Mutating an antibody Fv against a Streptomyces UTRA domain-containing protein

Target (residues unprefixed): MRALTQDIAIEDNAPYYLLEVTRQPGQKDEITEDVMSGAAVREAIVLELAVGTGEIEQNDPSEVVVRWTHRGQTTRSCTYSKVC

Starting Fv (heavy chain H:, light chain L:, each numbered sequentially): VH: EVQLVESGAEVKKPGASVKVSCKASGYTHFYKLIHWVRQAPGQRLEWMGWINMDSGDTKYSQKFQDRVTITRDTSASTAYMELSSLRSEDTAIYYCARGPGPEYFDEDEENVIVIVYWGQGTLVTVSS VL: QSALTQPASVSGSPGQSITISCTGTSSDIGRYGKVSWFQQHPGKAPKLMLYDVSGRLSGVSSRFSGSKSGNTASLTISGLQAEDEADYYCSSSASGGKAVFGGGTKLTVL

Predicted starting complex, target first:
Amino acid sequence: MRALTQDIAIEDNAPYYLLEVTRQPGQKDEITEDVMSGAAVREAIVLELAVGTGEIEQNDPSEVVVRWTHRGQTTRSCTYSKVC
Amino acid sequence: EVQLVESGAEVKKPGASVKVSCKASGYTHFYKLIHWVRQAPGQRLEWMGWINMDSGDTKYSQKFQDRVTITRDTSASTAYMELSSLRSEDTAIYYCARGPGPEYFDEDEENVIVIVYWGQGTLVTVSS
Amino acid sequence: QSALTQPASVSGSPGQSITISCTGTSSDIGRYGKVSWFQQHPGKAPKLMLYDVSGRLSGVSSRFSGSKSGNTASLTISGLQAEDEADYYCSSSASGGKAVFGGGTKLTVL
């Protein structure tokens, strides 16, 4: 298991818009939206990556994307967009 | 921030059932598993089981599997734990807790779970 | 599924370091290698302190550190303070997609 060393480009004091898409076989995609503080986003991403369940697909101060896959298919994605 | 708010304390007689609820708020869809863990007065934590809030999949401790049922209502972001055939030994605080887990449970793959956030606990007292 | 083994109690004086052990088997700690530690003050819910053996949750003092060797994980608290007096539990993933806790350790600060 590799320790995460990537700097996450989240600004702790800024609000972020969450768009979460979850896919399950035989079901419609589930979409969840929320607003989170940057600090909360950072902690959530760090914990998910530490347990090895997801990967950062995009790492930009304006937008961070985390994606989960199972057997080559995306099962969940979270897009965190900075609110300005 | 994630908050888990459990239903209020219960007083039950032996042989009855109890159903405790756990409502998640905040950015709750990030962590898929809700766990139930109990603690009798002065005793250790006992893991009872989990439910995946997206899939509805469950896993139960062997000790409790014959008496416990964990369910969810995804529209209310709420999980439930029902314990049947109550005995005085079931007097305990029942915690719900939340954390990440596998997107799909697959017996052939590493399925790592971490318990992160805890509810306030629900005291269930079983007495005659 | 057997509980992870922890000492029932440990004690130390303010300013000292103490270590709490958590021993499992090849079907939990030995297999999954990831251990969490929880602090529980009387009348309160457990609080996650460490995850993945040594990762600290935000807001947890660097006085709390963790390690693992084989089937045994350790929590070390340096610079003991009165507020550290609490029960401490370890946990791990276990076979069949399950979880397991240790029996708990009461830390007394003398």
């Amino acid at each position: 298991m590799r320790a995460l060393t990537q700097d996450i480009a989240i600004e702790d004091n800024a609000p972020y818009y969450l768009l979460e898409v979850t896919r399950q076989p035989g079901q419609k995609d589930e979409i969840t939206e929320d607003v989170m503080s940057g600090a909360a986003v950072r902690e959530a991403i760090v914990l998910e990556l530490a347990v090895g369940t997801g990967e950062i697909e995009q790492n930009d101060p304006s937008e961070v994307v985390v994606r989960w896959t199972h057997r080559g298919q995306t099962t969940r994605s979270c897009t965190y967009s900075k609110v300005c | 921030e994630v908050q888990l708010v459990e239903s209020g304390a219960e007083v039950k007689k032996p042989g009855a059932s109890v159903k405790v609820s756990c409502k998640a708020s905040g950015y709750t869809h990030f962590y898929k598993l809700i766990h139930w863990v109990r603690q009798a007065p002065g005793q250790r934590l006992e893991w009872m089981g989990w439910i995946n809030m997206d899939s509805g999949d469950t896993k139960y401790s062997q000790k409790f599997q014959d008496r416990v049922t964990i369910t969810r209502d995804t529209s209310a972001s709420t999980a439930y734990m029902e314990l049947s055939s109550l005995r005085s030994e079931d007097t305990a605080i029942y915690y719900c807790a939340r954390g990440p887990g596998p997107e799909y449970f697959d017996e052939d793959e590493e399925n790592v779970i971490v318990i992160v956030y805890w509810g306030q606990g629900t005291l269930v007292t079983v007495s005659s | 599924q057997s509980a992870l083994t922890q000492p029932a109690s440990v004690s130390g004086s303010p300013g000292q370091s103490i270590t709490i052990s958590c021993t499992g088997t090849s079907s939990d700690i030995g297999r999954y290698g990831k251990v969490s530690w929880f602090q529980q003050h009387p009348g309160k819910a457990p609080k996650l302190m460490l995850y993945d053996v040594s990762g600290r949750l935000s807001g947890v003092s660097s006085r709390f550190s963790g390690s693992k060797s084989g089937n045994t994980a350790s929590l070390t608290i340096s610079g003991l303070q009165a507020e550290d007096e609490a029960d401490y539990y370890c946990s791990s993933s276990a076979s069949g997609g399950k979880a397991v806790f240790g029996g708990g350790t009461k830390l007394t600060v003398l």

All structures and binding effects here come from computer prediction, not laboratory measurement.

Q: Framework residue L:Y51 rests against the target's helical L47 and A50. Which way does predicted affinity move with L:Y51M?

A: Essentially nowhere, so the starting design remains the reference. Methionine reaches the same residues, although the binder shifts and H:F30 trades A44 and Y80 for L47. This nonpolar patch apparently does not need an aromatic ring.

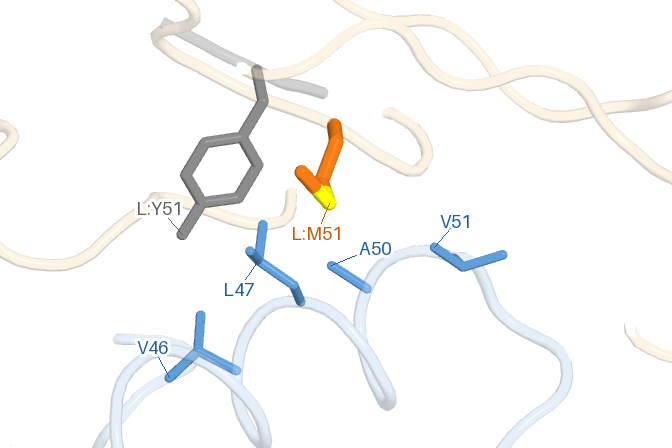
L:Y51M beside L47 and A50, with the old side chain gray, the new one orange and target residues blue. In every panel, a dashed line is a polar contact in that particular model; the text goes by what most predictions agree on, which may be fewer bonds.

Q: H:V112 in CDR-H3 leans on V51. Does H:V112I weaken the modelled interaction?

A: No, it is essentially unaffected, and the reference stays. Isoleucine still meets V51, so its extra carbon seems to add little.

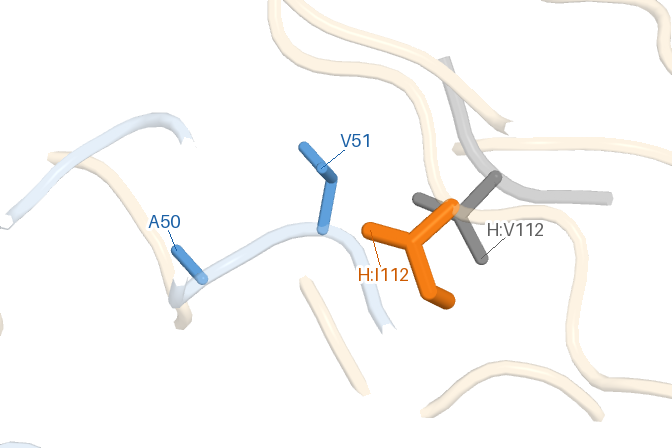
H:V112I near A50 and V51.

Q: H:F30 in CDR-H1 touches A44 and Y80, H:D106 in CDR-H3 touches H70 and pairs with R71, and L:D52 in CDR-L2 grazes A50. What is the best estimate for H:F30E, H:D106I and L:D52L together?

A: Weaker binding, by this estimate, and the mutant is dropped. It has no reliable placement on the target. Isoleucine cannot keep the R71 salt bridge, but blame cannot be assigned to one mutation.

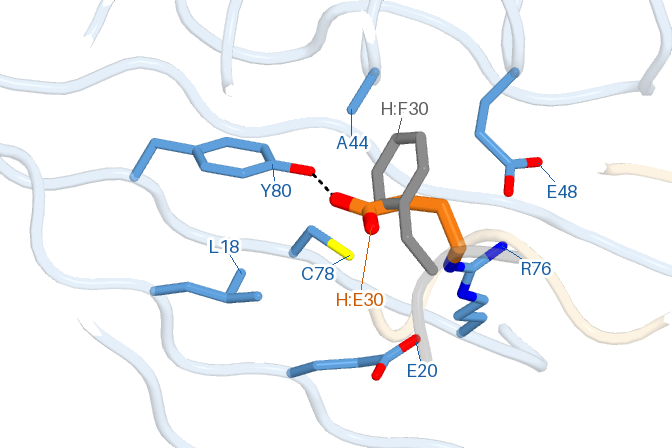
H:F30E with A44, E48, R76 and Y80.

Q: In CDR-H2, H:D54 sits near the like-charged E30 and H:N52 has no steady partner; neither does L:V53 in CDR-L2. Where does predicted affinity go with H:N52Y, H:D54Y and L:V53D?

A: Upward, and all three enter the reference. H:Y54 lies across T22, R23, Q24, Q27 and E30, hydrogen bonding to the backbone of Q24 and K28. H:Y52 brushes T22 and Q24, L:D53 remains unengaged, and H:K32 in CDR-H1 gains a salt bridge to E30. Replacing a repelled acid with a broad ring plausibly helps, though no mutation is tested alone.

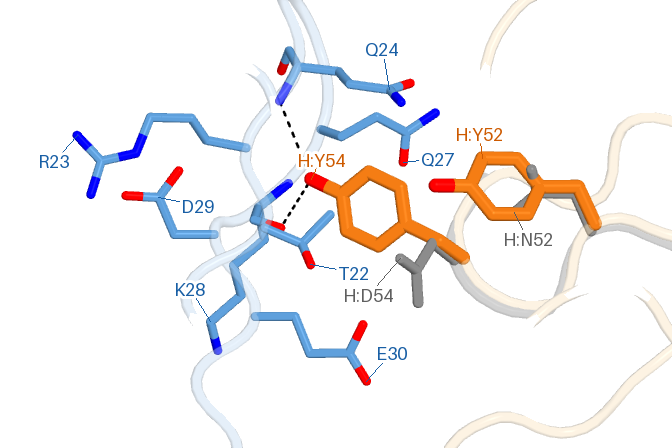
H:D54Y and H:N52Y with T22, Q24, K28 and E30.

Q: H:Y52 skims T22 and Q24, H:Y104 in CDR-H3 contacts Q24 and H70, and H:D106 pairs with R71. Do H:Y52H, H:Y104T and H:D106W weaken the computed interaction?

A: Yes, and they are discarded. Tryptophan finds P25 and H70, but the histidine and threonine make only glancing contact, and the salt bridges to R71 and E30 disappear. Added bulk seemingly fails to repay those losses.

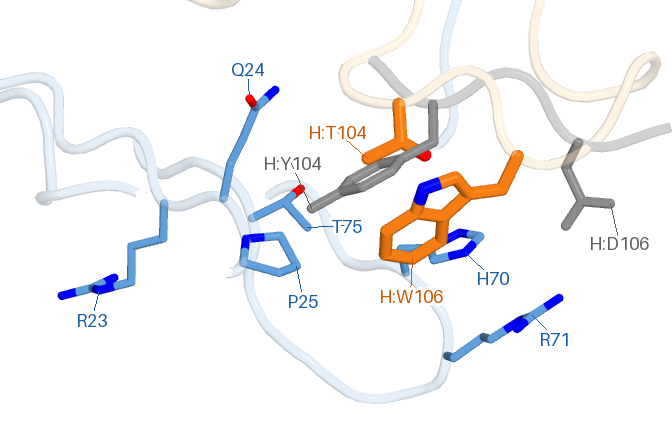
H:Y104T and H:D106W with Q24, P25, H70 and R71.

Q: H:H29 in CDR-H1 meets L18, T32 and D34; H:E103 in CDR-H3 touches W68 and pairs with R76; L:L57 in CDR-L2 contacts E43 and L47. Would H:H29I, H:E103D and L:L57N strengthen, weaken or preserve predicted binding?

A: Weaken it greatly, so the reference stands. No dependable complex emerges. A shorter acid may fall short of its partners, and asparagine suits the greasy L47 poorly, but both explanations are conjecture.

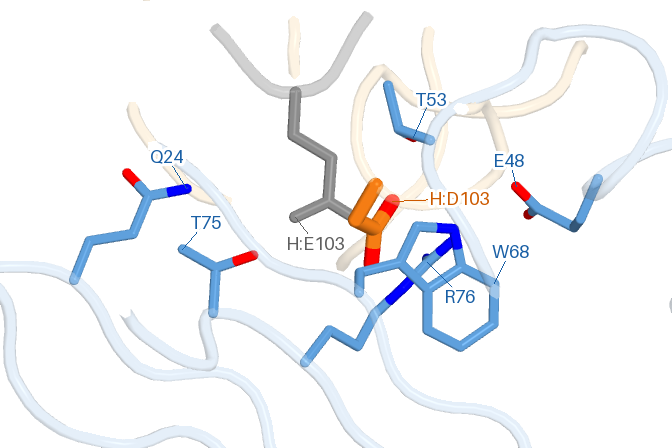
H:E103D laid onto the reference pose, near W68 and R76.

Q: H:G101 in CDR-H3 grazes V51, L:Y51 covers V46, L47 and A50, and L:L57 contacts E43 and L47. Which direction does modelled affinity take with H:G101A, L:Y51R and L:L57P?

A: Sharply downward, and none is kept. The binder's position becomes uncertain. Arginine brings charge to a nonpolar patch, while adding proline and removing glycine may strain the loops.

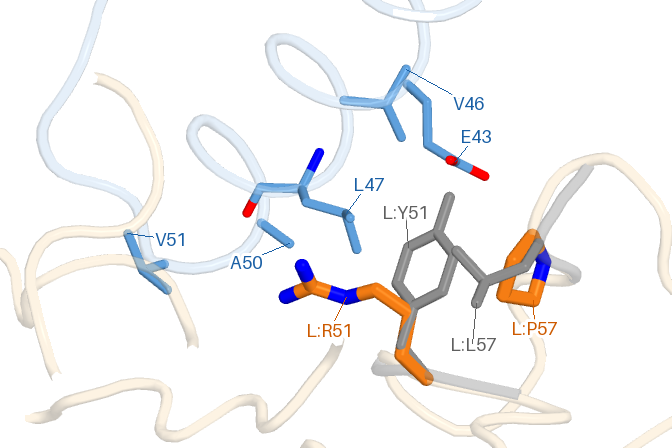
L:Y51R and L:L57P laid onto the reference pose, near E43, L47 and A50.

Q: H:Y27 in CDR-H1 touches D34, M36 and A40, H:F30 touches M36, A44 and E48, and H:Y54 spans a patch from T22 to E30. Are H:Y27H, H:F30E and H:Y54A predicted to weaken the interaction?

A: Yes, and the reference is unchanged. Histidine hydrogen bonds to D34 and keeps M36, while glutamate retains only A44. Alanine gives up the tyrosine's broad contact and backbone bonds, a likely cost, and H:K32 loses T22 and E30.

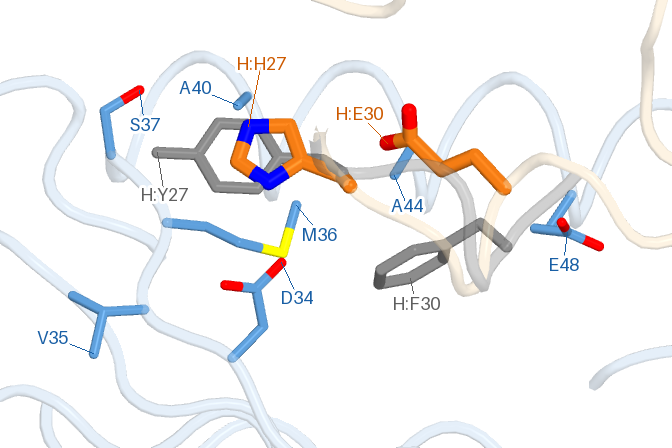
H:F30E and H:Y27H with D34, M36, A44 and E48.

Q: H:F30 lies against M36, A44 and E48, H:Y54 against the T22 to E30 patch, and H:Y104 against Q24 and H70. What is the binding estimate for H:F30G, H:Y54E and H:Y104N?

A: Weaker, by this estimate, so they are set aside. Glycine makes only faint contact and asparagine keeps just H70. H:E54 puts negative charge back beside E30, which loses its bridge to H:K32. Repulsion and lost aromatic surface may both contribute.

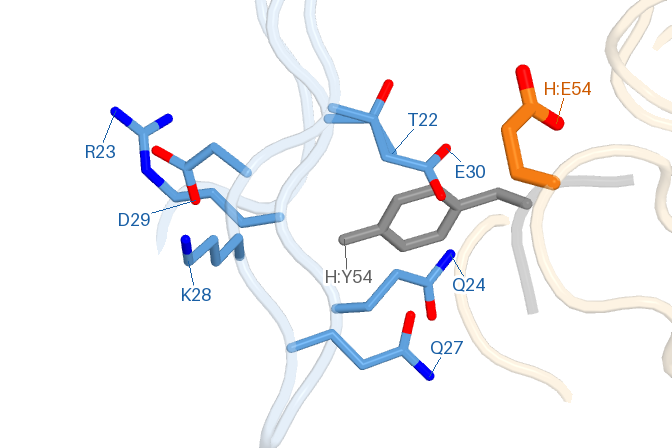
H:Y54E with T22, Q24, Q27 and E30.

Q: H:G101 hardly reaches V51, H:E103 engages W68 and R76, and L:L57 meets E43 and L47. How does predicted affinity move with H:G101K, H:E103I and L:L57F?

A: Downward, and the mutant is dropped. Phenylalanine keeps leucine's partners, and isoleucine touches W68 and R76 without the salt bridge. Lysine brushes Q24, V51 and R76, and the binder shifts. Making this loop more positive beside an arginine is probably unfavorable.

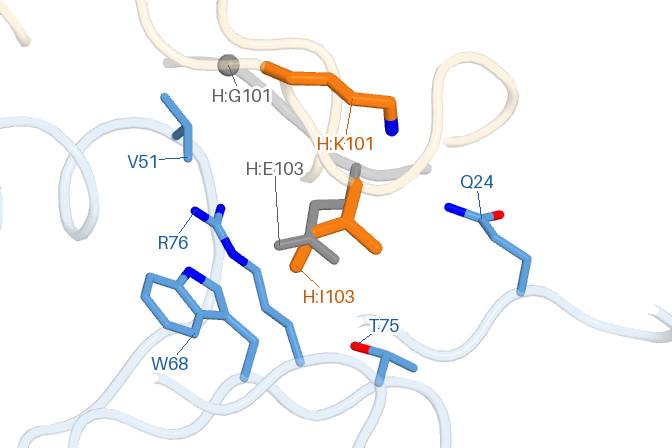
H:E103I and H:G101K with V51, W68 and R76.

Q: H:Y54 covers the T22 to E30 patch, H:P100 in CDR-H3 sits on L47, E48 and V51, and L:L57 on E43 and L47. Do H:Y54K, H:P100R and L:L57N weaken modelled binding?

A: Yes, severely, and none carries forward. No convincing arrangement is found. Each replaces a ring or greasy side chain with a charged or polar one, which may remove too much close-fitting surface.

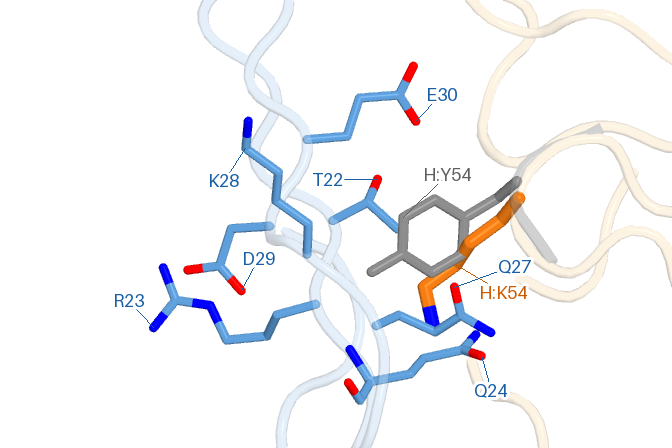
H:Y54K laid onto the reference pose, near Q24, Q27 and E30.

Q: H:H29 contacts L18, T32 and D34, and H:Y52 skims T22 and Q24. H:K32 pairs with E20 and E30 and hydrogen bonds to T22, with R76 nearby. Do H:H29K, H:K32E and H:Y52Q strengthen, weaken or preserve computed binding?

A: They weaken it, and the reference holds. The binder moves, H:E32 and H:Q52 find no lasting partners, and H:K29 lands near the like-charged R76. Reversing a charge that served two target glutamates is a plausible cause.

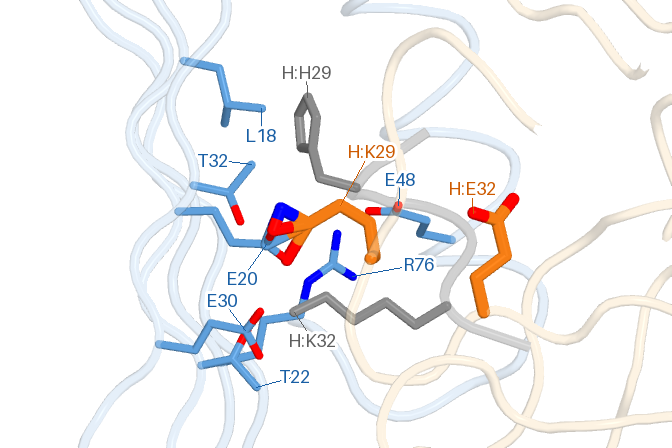
H:H29K and H:K32E with E20, E30 and R76.

Q: H:Y27 touches D34, M36 and A40, L:Y51 touches V46, L47 and A50, and L:L57 touches E43 and L47. Which way does expected affinity go with H:Y27H, L:Y51M and L:L57F?

A: Upward, making this mutant the reference. Histidine rests on M36 and A40, methionine on A50 and V51, and phenylalanine on L47. The binder resettles: H:Y52 hydrogen bonds to E30 and H:E103 to the T53 backbone, while H:Y54 leaves T22 and Q27. Each mutation has appeared before without a gain, so the benefit may lie in their combined repositioning of the binder.

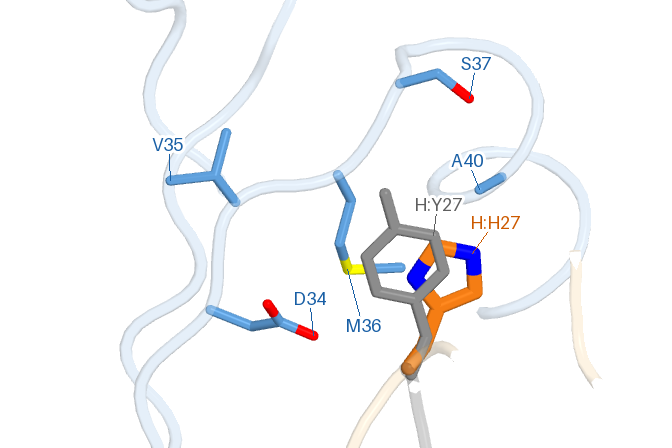
H:Y27H with D34, M36 and A40.

Q: H:H29 now contacts L18 and M36, H:F30 contacts A44, and H:Y52 hydrogen bonds to E30. Do H:H29I, H:F30V and H:Y52H weaken the predicted interaction?

A: Yes, by a wide margin, so the reference stays. The mutant cannot be placed with confidence. Neighboring branched side chains might distort CDR-H1, and histidine may not reach E30, but there are no contacts to confirm this.

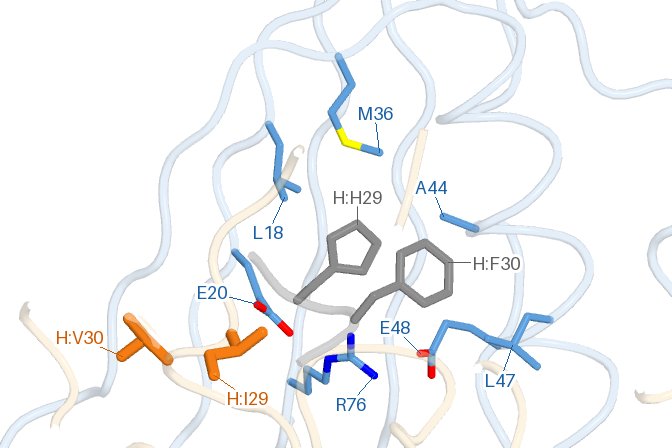
H:H29I and H:F30V laid onto the reference pose, near L18, M36 and A44.

Q: H:Y52 bonds to E30, L:G55 in CDR-L2 grazes target residue L4, and L:F57 rests on L47. What is the best estimate for H:Y52F, L:G55R and L:F57Y?

A: Much weaker binding, by this estimate, and they are discarded. Arginine settles against L4, and L:Y57 exchanges L47 for a hydrogen bond to E43. H:F52 lacks the hydroxyl that held E30, and H:E103 loses G52 and T53 as the binder shifts. The new contacts apparently cannot replace the old.

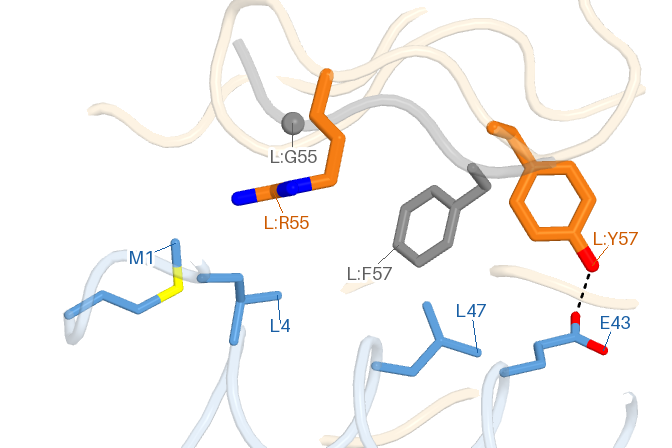
L:F57Y and L:G55R with L4, E43 and L47.

Q: H:F30 touches only A44. In which direction does predicted affinity move with H:F30D?

A: Upward, and the mutant becomes the reference. Aspartate forms a salt bridge with R76 and contacts L47 and E48, while H:H29 gains hydrogen bonds to E48 and R76. These gains appear to outweigh repulsion from E48 and the loss of H:V116 on L47 and H:Y117 on E43. Glutamate here appeared only with other mutations, so the two acids cannot be compared directly.

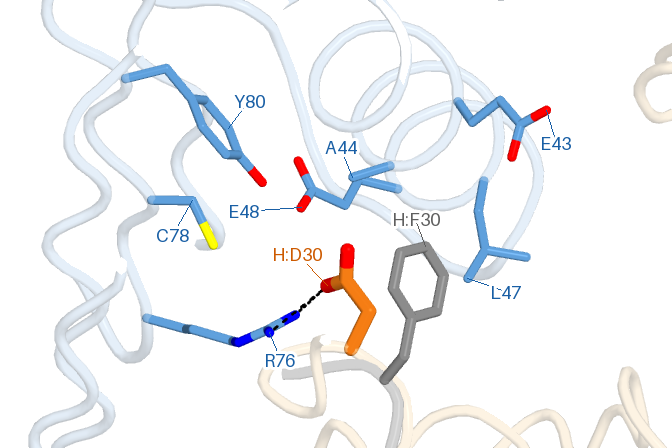
H:F30D with A44, L47, E48 and R76.

The best design overall carries H:Y27H, H:F30D, H:N52Y, H:D54Y, L:Y51M, L:V53D and L:L57F. It is predicted to bind far better than the starting Fv, with a confidently modelled interface.

Final sequence: VH: EVQLVESGAEVKKPGASVKVSCKASGHTHDYKLIHWVRQAPGQRLEWMGWIYMYSGDTKYSQKFQDRVTITRDTSASTAYMELSSLRSEDTAIYYCARGPGPEYFDEDEENVIVIVYWGQGTLVTVSS VL: QSALTQPASVSGSPGQSITISCTGTSSDIGRYGKVSWFQQHPGKAPKLMLMDDSGRFSGVSSRFSGSKSGNTASLTISGLQAEDEADYYCSSSASGGKAVFGGGTKLTVL

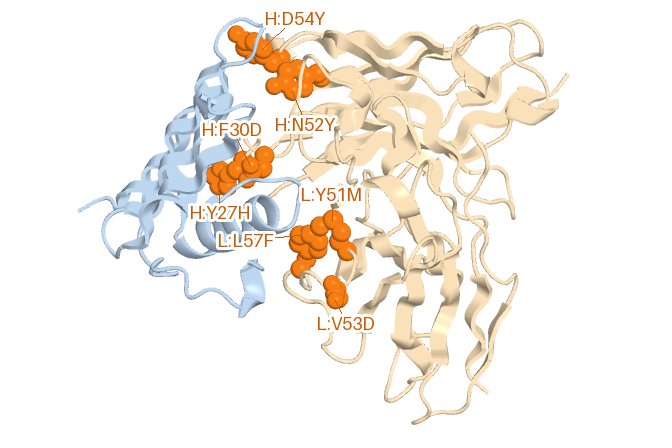
The final complex, with the target pale blue, the binder pale orange and side chains that differ from the start as orange spheres.

The predictions favor matched charges: a lysine at H:32 for E20 and E30, an aspartate at H:30 for R76, and acids at H:106 and H:107 for R71 and at L:53 for R2. They favor hydrogen-bonding rings, with tyrosines at H:52 and H:54 around E30, H:H27 at D34 and H:H29 at E48 and Y80, plus H:E103 reaching T53 and W68. The patch of L47, A50 and V51 suits largely nonpolar partners such as H:Y31, H:P100, H:V114, L:M51 and L:F57.

They disfavor acids beside E30, a small or charged residue at H:54, charged or polar replacements at H:100, L:51 and L:57, and giving up established salt bridges. Apart from H:F30D, these preferences rest largely on modelled contacts and grouped mutations, so they are less certain for any single position.